The target is the tail fiber assembly protein from Escherichia coli.

Target sequence: MQKYIFSADKNAFFPVELKIAYQESGEWPDDGIEIDDTVAAEFMKEAPEGKYRGVIDGMPAWIDIPPPTHEEQIAAAMRNKLLQP

Starting minibinder: STELERIISGLSPDTALAISFTLIDILADLEERGDDSEEAVAIRRDLRRIILVLTAYANRMASDPEAQRQ

Folding the sequences together gives this model.
């Protein structure tokens, strides 16, 4: 029995064992597909360096994080300066 | 709960996932036994709540590009 479904719309895995609990809260996805347990284990792990989980052709995939924009680099530098002791 | 979420946010996502797999297996075994005592019902309810928080945390940490930026 597959342990998880994957929702492309939500970009999230949902444990089948808790389906009733999710349905009671209205959070069980309408577009869930059964996913091989090995695939679920791979894409539920902490994302590899420089990547995040996204969706390609309705399936989970590791996606390269785009480089920060100039504005984002400036904002990050300002936060780091303010948070240093 | 806020306290549960705080404790779980201190785990690595891989640790949270490993715990959730183990707890799901335990919950499935307990559900199959069908013990209707108040204590057994409460244990299964608490396990479901813990698994929900662990799963949400793992999903969020894997899918949020802002948290993963380098």
């Amino acid at each position: 029995m597959q342990k998880y479904i994957f929702s492309a719309d939500k970009n999230a895995f949902f444990p089948v064992e808790l389906k009733i609990a999710y349905q009671e809260s209205g959070e069980w996805p309408d577009d869930g597909i059964e996913i091989d347990d090995t695939v679920a284990a791979e894409f539920m792990k902490e994302a590899p360096e420089g990547k995040y989980r996204g969706v390609i052709d309705g399936m989970p995939a590791w996606i390269d994080i785009p480089p920060p924009t100039h504005e984002e680099q400036i904002a990050a530098a300002m936060r780091n300066k303010l948070l240093q002791p | 709960s806020t306290e549960l979420e705080r404790i779980i946010s201190g785990l690595s996502p891989d640790t949270a996932l490993a715990i959730s797999f183990t707890l799901i297996d335990i919950l499935a075994d307990l559900e199959e036994r069908g013990d209707d005592s108040e204590e057994a019902v409460a244990i299964r309810r608490d396990l479901r709540r813990i698994i929900l928080v662990l799963t949400a945390y793992a999903n969020r940490m894997a899918s949020d590009p802002e948290a993963q930026r380098q």

Every structure and binding outcome here comes from computation rather than measurement.

## Design 1: Methionine at 59

Do p.Leu27Ile, p.Arg48Tyr, p.Leu52Val and p.Asn59Met favour or disfavour binding?

Prediction: They strongly disfavour it, leaving no reliable bound structure. In the starting binder's third helix, Arg48 and Leu52 rest against target Leu18, while Asn59 hydrogen-bonds to target Arg53 and the backbone of target Phe13. Methionine lacks asparagine's amide, a plausible cost, though any of the four changes could contribute.

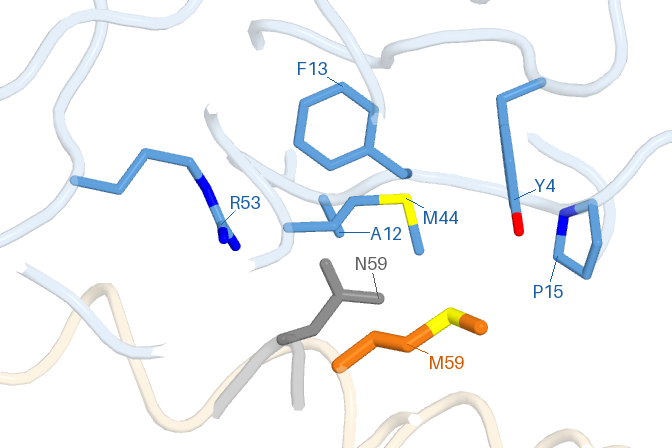
The p.Asn59Met change near target Phe13 and Arg53, with the old side chain gray, the new one orange and target residues blue. These views use one predicted model apiece and draw its polar contacts as dashes; only those that persist from model to model count as bonds in the text.

## Design 2: Arginine at 62

Can I order p.Leu27Ala with p.Ala62Arg without worrying about losing binding?

Prediction: No, binding likely drops sharply, and the binder cannot be placed with confidence. Binder Leu27 only grazes the target, but Ala62 nestles against target Arg53, their backbones hydrogen-bonded. A long, positive arginine may crowd and repel that neighbour. The starting design remains the running best.

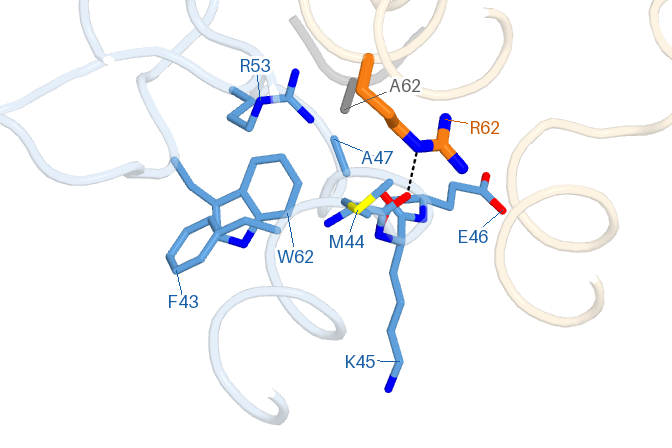
The p.Ala62Arg change near target Arg53 and Trp62.

## Design 3: Two leucines in helix 2

Is binding lost with p.Leu17Val and p.Leu30Ala?

Prediction: No, it's gained. Binder Val17 keeps leucine's contact with target Met44, and position 30 has no lasting contact either way. Elsewhere, binder Ser20 gains a hydrogen bond to target Tyr4 and binder Phe21 reaches target Lys3 and Ala41, although some other contacts disappear. Smaller side chains may let the helix settle differently. Both changes carry forward.

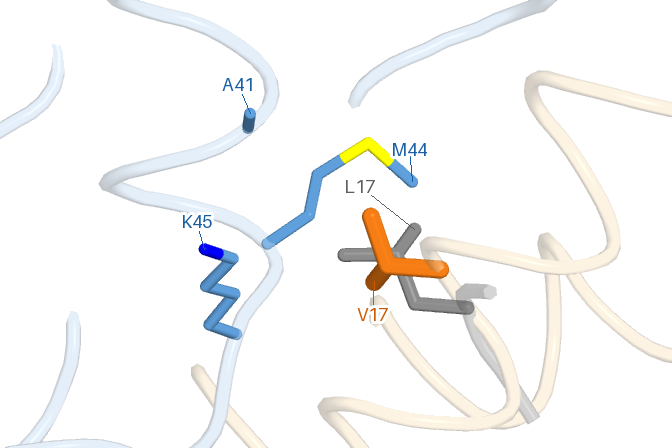
The p.Leu17Val change near target Ala41 and Met44.

## Design 4: Positions 21 and 63

Do p.Phe21Ser and p.Ser63Tyr compromise binding relative to the running best?

Prediction: Yes, they compromise it. Binder Phe21 lies across target Lys3, Tyr4 and Ala41, whereas serine offers only a hydrogen bond to that lysine. Binder Tyr63 now leans on target Asn11, but this probably cannot repay the missing ring or binder Asn59's lost bond to target Arg53.

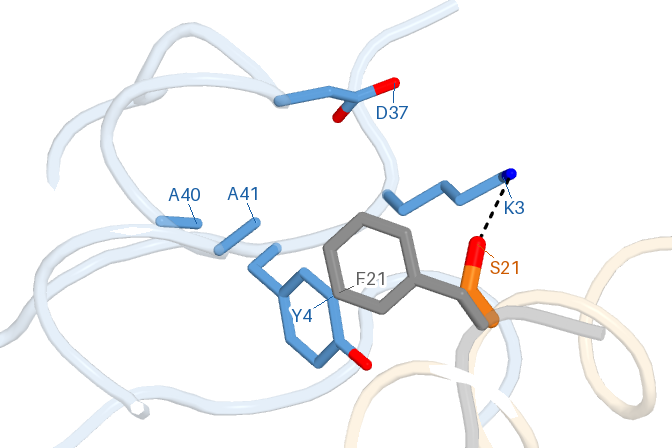
The p.Phe21Ser change near target Lys3, Tyr4 and Ala41.

## Design 5: Helix 3 and the tail

Is binding favoured or disfavoured by p.Ile51Glu, p.Thr55Ser, p.Pro65Glu and p.Gln68His?

Prediction: It is heavily disfavoured, and no dependable complex emerges. In the running best, binder Ile51 and Thr55 meet target Pro15, while the binder's tail residues Pro65 and Gln68 meet target Ile65. Charged glutamates probably suit these nonpolar surfaces poorly.

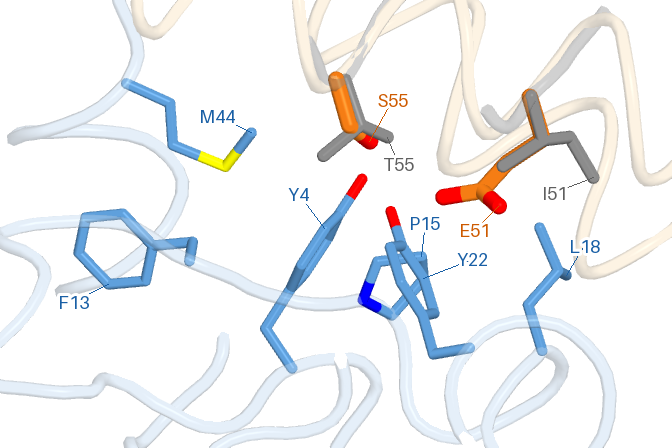
The p.Thr55Ser and p.Ile51Glu changes, overlaid on the earlier pose, near target Pro15 and Leu18.

## Design 6: Positions 18 and 68

Can I order p.Ala18Pro with p.Gln68Arg and expect to keep binding?

Prediction: Yes, binding should improve. Binder residue 68 leaves target Ile65 and switches its hydrogen bond from the backbone of target Ala47 to that of Lys51. Binder position 18 makes no stable contact, but proline may reshape helix 2, where Pro13, Val17 and Phe21 all gain packing. The two effects cannot be separated, and both changes are kept.

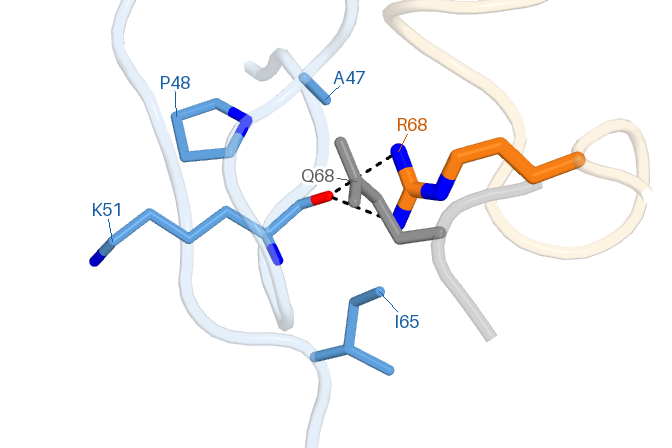
The p.Gln68Arg change near target Ala47, Lys51 and Ile65, with the old binder overlaid on the new pose.

## Design 7: Aromatics in helix 3

Is binding lost with p.Ile51Trp and p.Asn59Phe?

Prediction: Yes, it declines steeply, with no trustworthy bound arrangement. Binder Ile51 fits against target Pro15 and Leu18, where tryptophan may be too bulky. Phenylalanine at binder position 59 also adds bulk and cannot reproduce asparagine's side-chain hydrogen bonds.

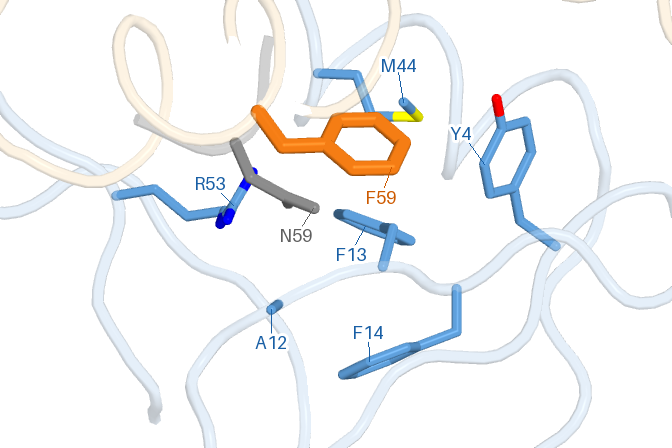
The p.Asn59Phe change, overlaid on the earlier pose, near target Phe13 and Arg53.

## Design 8: Positions 49 and 50

Do p.Arg49Glu and p.Ile50Thr compromise binding relative to the running best?

Prediction: No, this design roughly matches it. Neither helix 3 position holds a target contact before or after, which probably explains why even a charge reversal is tolerated. The changes are not carried forward.

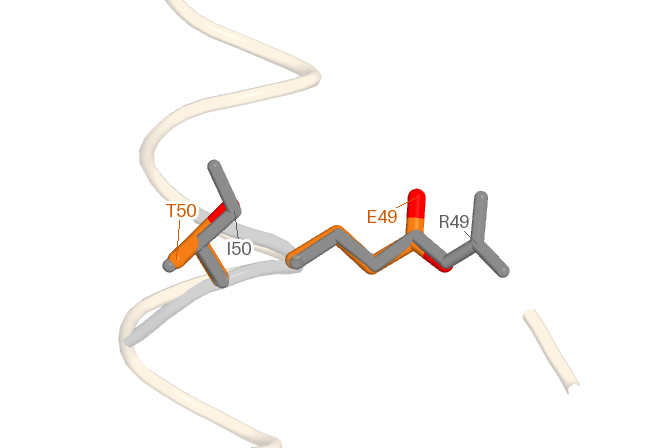
The p.Arg49Glu and p.Ile50Thr changes, with no target residue close enough to draw.

## Design 9: Positions 51 and 52

Do p.Ile51Ala and p.Leu52Phe favour or disfavour binding?

Prediction: They disfavour it. Binder Ala51 loses target Pro15 and only brushes Leu18. Binder Phe52 keeps leucine's contact with target Tyr22 but lets go of Leu18. Together they probably leave this hydrophobic patch less well covered, and binder Phe21 loses some packing too.

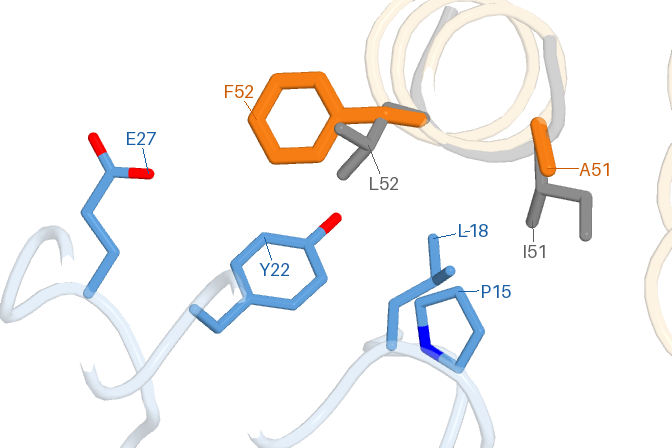
The p.Leu52Phe and p.Ile51Ala changes near target Pro15, Leu18 and Tyr22.

## Design 10: Positions 21 and 59

Can I order p.Phe21Pro with p.Asn59Asp without risking binding?

Prediction: No, binding likely falls a long way, and the binder's placement becomes uncertain. Proline removes the ring that spans target Lys3, Tyr4, Asp37 and Ala41, and may distort helix 2. Aspartate resembles asparagine in shape, but its charged side chain cannot donate a hydrogen bond to the backbone of target Phe13.

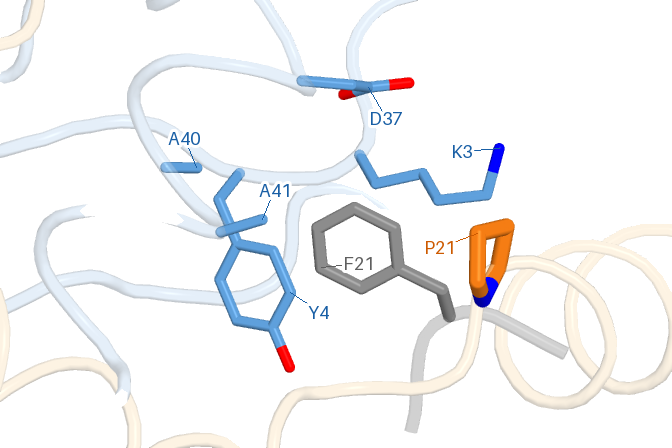
The p.Phe21Pro change, overlaid on the earlier pose, near target Lys3, Tyr4, Asp37 and Ala41.

## Design 11: Across two helices

Is binding lost with p.Val17Phe, p.Ala28Val, p.Arg48Tyr and p.Leu52Ile?

Prediction: Yes, it declines greatly. Binder Phe17 keeps target Met44 but loses Ala41, and binder Val28 settles against target Glu17. Binder positions 48 and 52 retain their partners. Elsewhere, binder Phe21, Ile24 and Ile51 shed contacts, while Arg68 gains a salt bridge to target Glu46. These mixed shifts don't readily explain so large a drop.

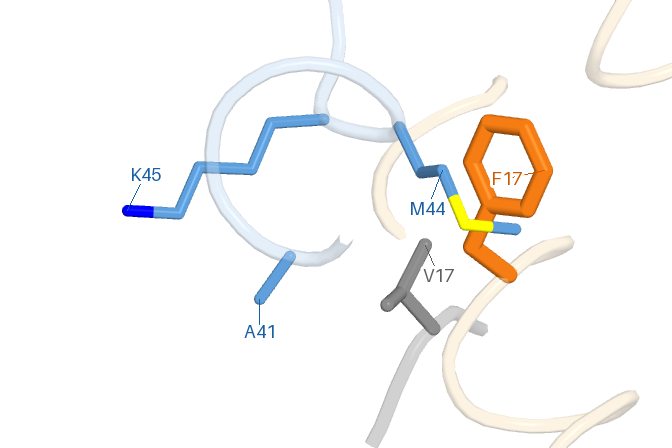
The p.Val17Phe change near target Ala41 and Met44.

## Design 12: Leucine and proline in helix 3

Do p.Ile51Leu and p.Asn59Pro compromise binding relative to the running best?

Prediction: Yes, severely, and no convincing complex forms. Leucine keeps binder position 51 hydrophobic, though its different branching may fit target Pro15 and Leu18 less well. Proline is the likelier culprit, since it removes the amide that links to target Phe13 and Arg53 and may kink the helix.

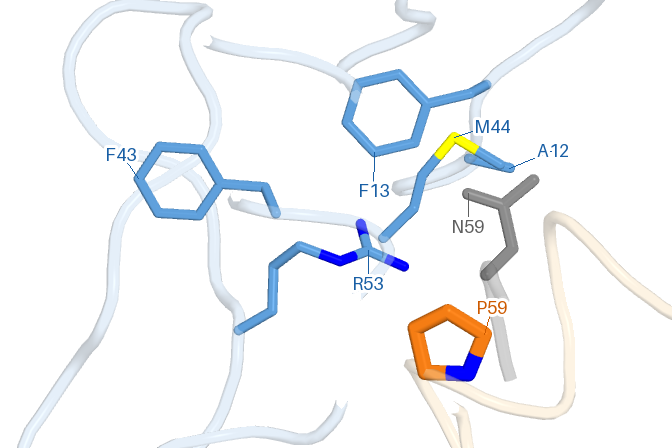
The p.Asn59Pro change near target Ala12, Phe13 and Arg53.

## Design 13: Positions 24 and 48

Do p.Ile24Tyr and p.Arg48Ile work for or against binding?

Prediction: They work strongly against it. Binder Tyr24 keeps target Lys3 but trades Tyr4 for Pro15 and Glu17, hydrogen-bonding to the latter's backbone. Binder Ile48 touches target Leu18, as arginine does. Binder Thr55 also loses its hydrogen bond to target Tyr4, so a poorer fit around that ring may outweigh the new contacts.

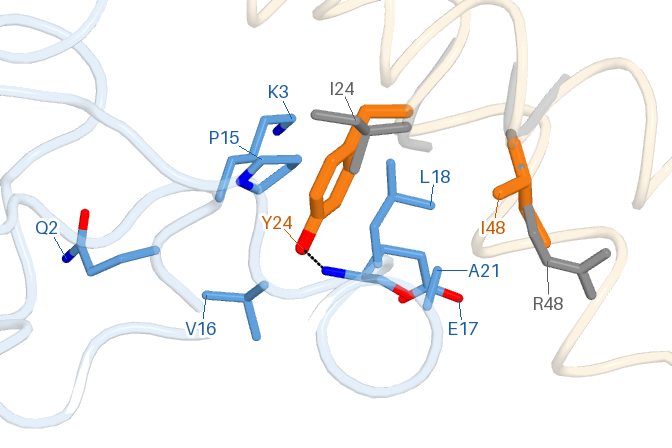
The p.Ile24Tyr and p.Arg48Ile changes near target Lys3, Pro15, Glu17 and Leu18.

## Design 14: Valines, tryptophan and lysine

Can I order p.Asp14Val, p.Phe21Val, p.Ile51Trp and p.Ser63Lys without worrying about binding?

Prediction: No, binding likely plummets, with no credible bound structure. Binder Asp14 hydrogen-bonds to the backbone of target Glu46, which a valine side chain cannot do. The design also removes the well-packed Phe21 ring and enlarges residue 51, so several causes are plausible.

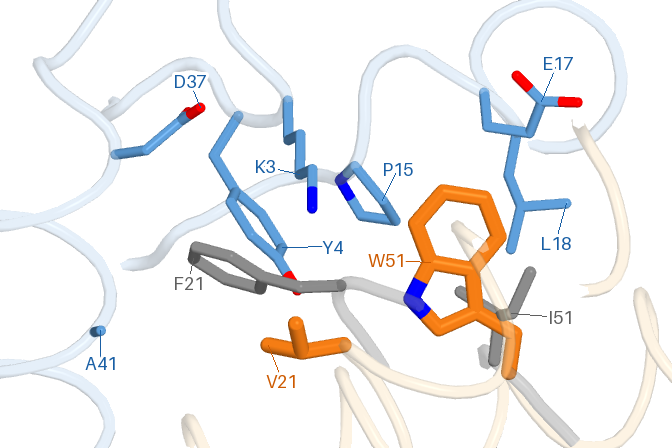
The p.Phe21Val and p.Ile51Trp changes near target Tyr4, Pro15 and Leu18.

## Design 15: Alanines, histidine and arginine

Is binding lost with p.Ser20Ala, p.Glu39Ala, p.Leu52His and p.Ser63Arg?

Prediction: No, it's gained. Where binder Ser63 hardly reaches the target, arginine hydrogen-bonds to the backbones of target Lys10 and Asn11, despite the like charge of target Arg53 nearby. Binder His52 gives up target Leu18 but stays against Tyr22 and adds a hydrogen bond to it.

These bonds may outweigh the loss of those from binder Ser20 to target Tyr4 and from binder Arg68 to target Lys51. Binder position 39 has no persistent contact. No single change can take the credit, and all four carry forward.

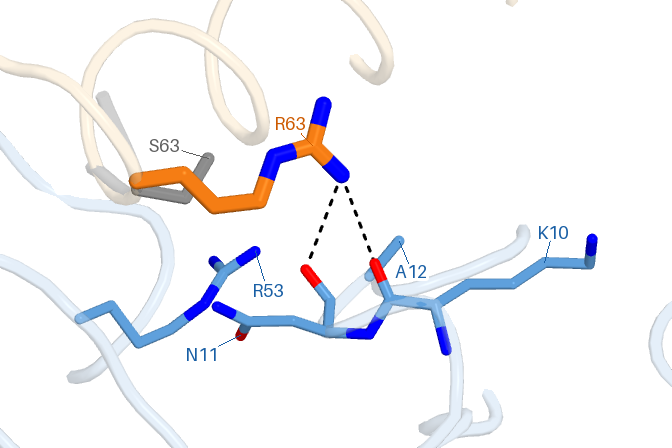
The p.Ser63Arg change near target Lys10, Asn11 and Arg53.

## Design 16: Two helices and the tail

Do p.Phe21Met, p.Ile24Leu, p.Ala62Arg and p.Pro65Leu compromise binding relative to the running best?

Prediction: Yes, by a wide margin. Binder Met21, Leu24 and Leu65 all still find packing partners. Binder Arg62, however, loses alanine's backbone bond and close fit to target Arg53, and binder Asn59 and Arg63 lose hydrogen bonding too. As in design 2, arginine may not fit here, though it is never tested alone.

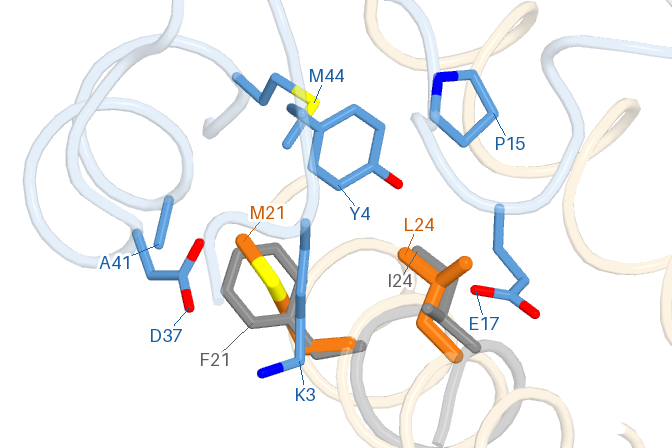
The p.Phe21Met and p.Ile24Leu changes near target Lys3, Tyr4, Pro15 and Ala41.

## What this target wants

The overall best is design 15, with a confidently modelled interface and far better predicted binding than the start. It carries p.Leu17Val, p.Ala18Pro, p.Ser20Ala, p.Leu30Ala, p.Glu39Ala, p.Leu52His, p.Ser63Arg and p.Gln68Arg.

Final sequence: STELERIISGLSPDTAVPIAFTLIDILADAEERGDDSEAAVAIRRDLRRIIHVLTAYANRMARDPEARRQ

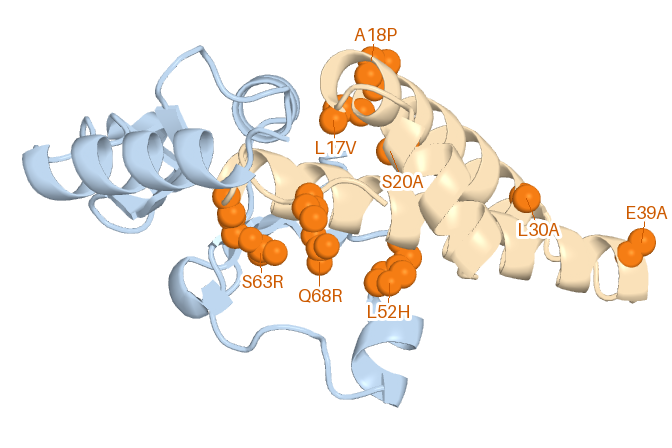
The final complex, with the target pale blue, the binder pale orange and side chains that differ from the start as orange spheres.

In the binder's second helix, the predictions favour nonpolar side chains of particular sizes: compact Val17 against target Met44, and aromatic Phe21 with Ile24 against target Lys3 and Tyr4. Binder Asp25 adds a salt bridge to that lysine.

In the third helix, they favour Ile51 on target Pro15 and Leu18, followed by a series of hydrogen bonds. Binder His52 pairs with target Tyr22, Thr55 with target Tyr4, and Asn59 with target Phe13 and Arg53. Small Ala62 lies backbone to backbone with target Arg53, and long Arg63 reaches target Lys10 and Asn11.

Every design that replaces binder Phe21, Ile24, Arg48, Ile51, Asn59 or Ala62 has poorer predicted binding, though always alongside other changes. The predictions therefore favour keeping these residues, and especially avoiding charge or a size change at 51, loss of the amide at 59, and arginine at 62.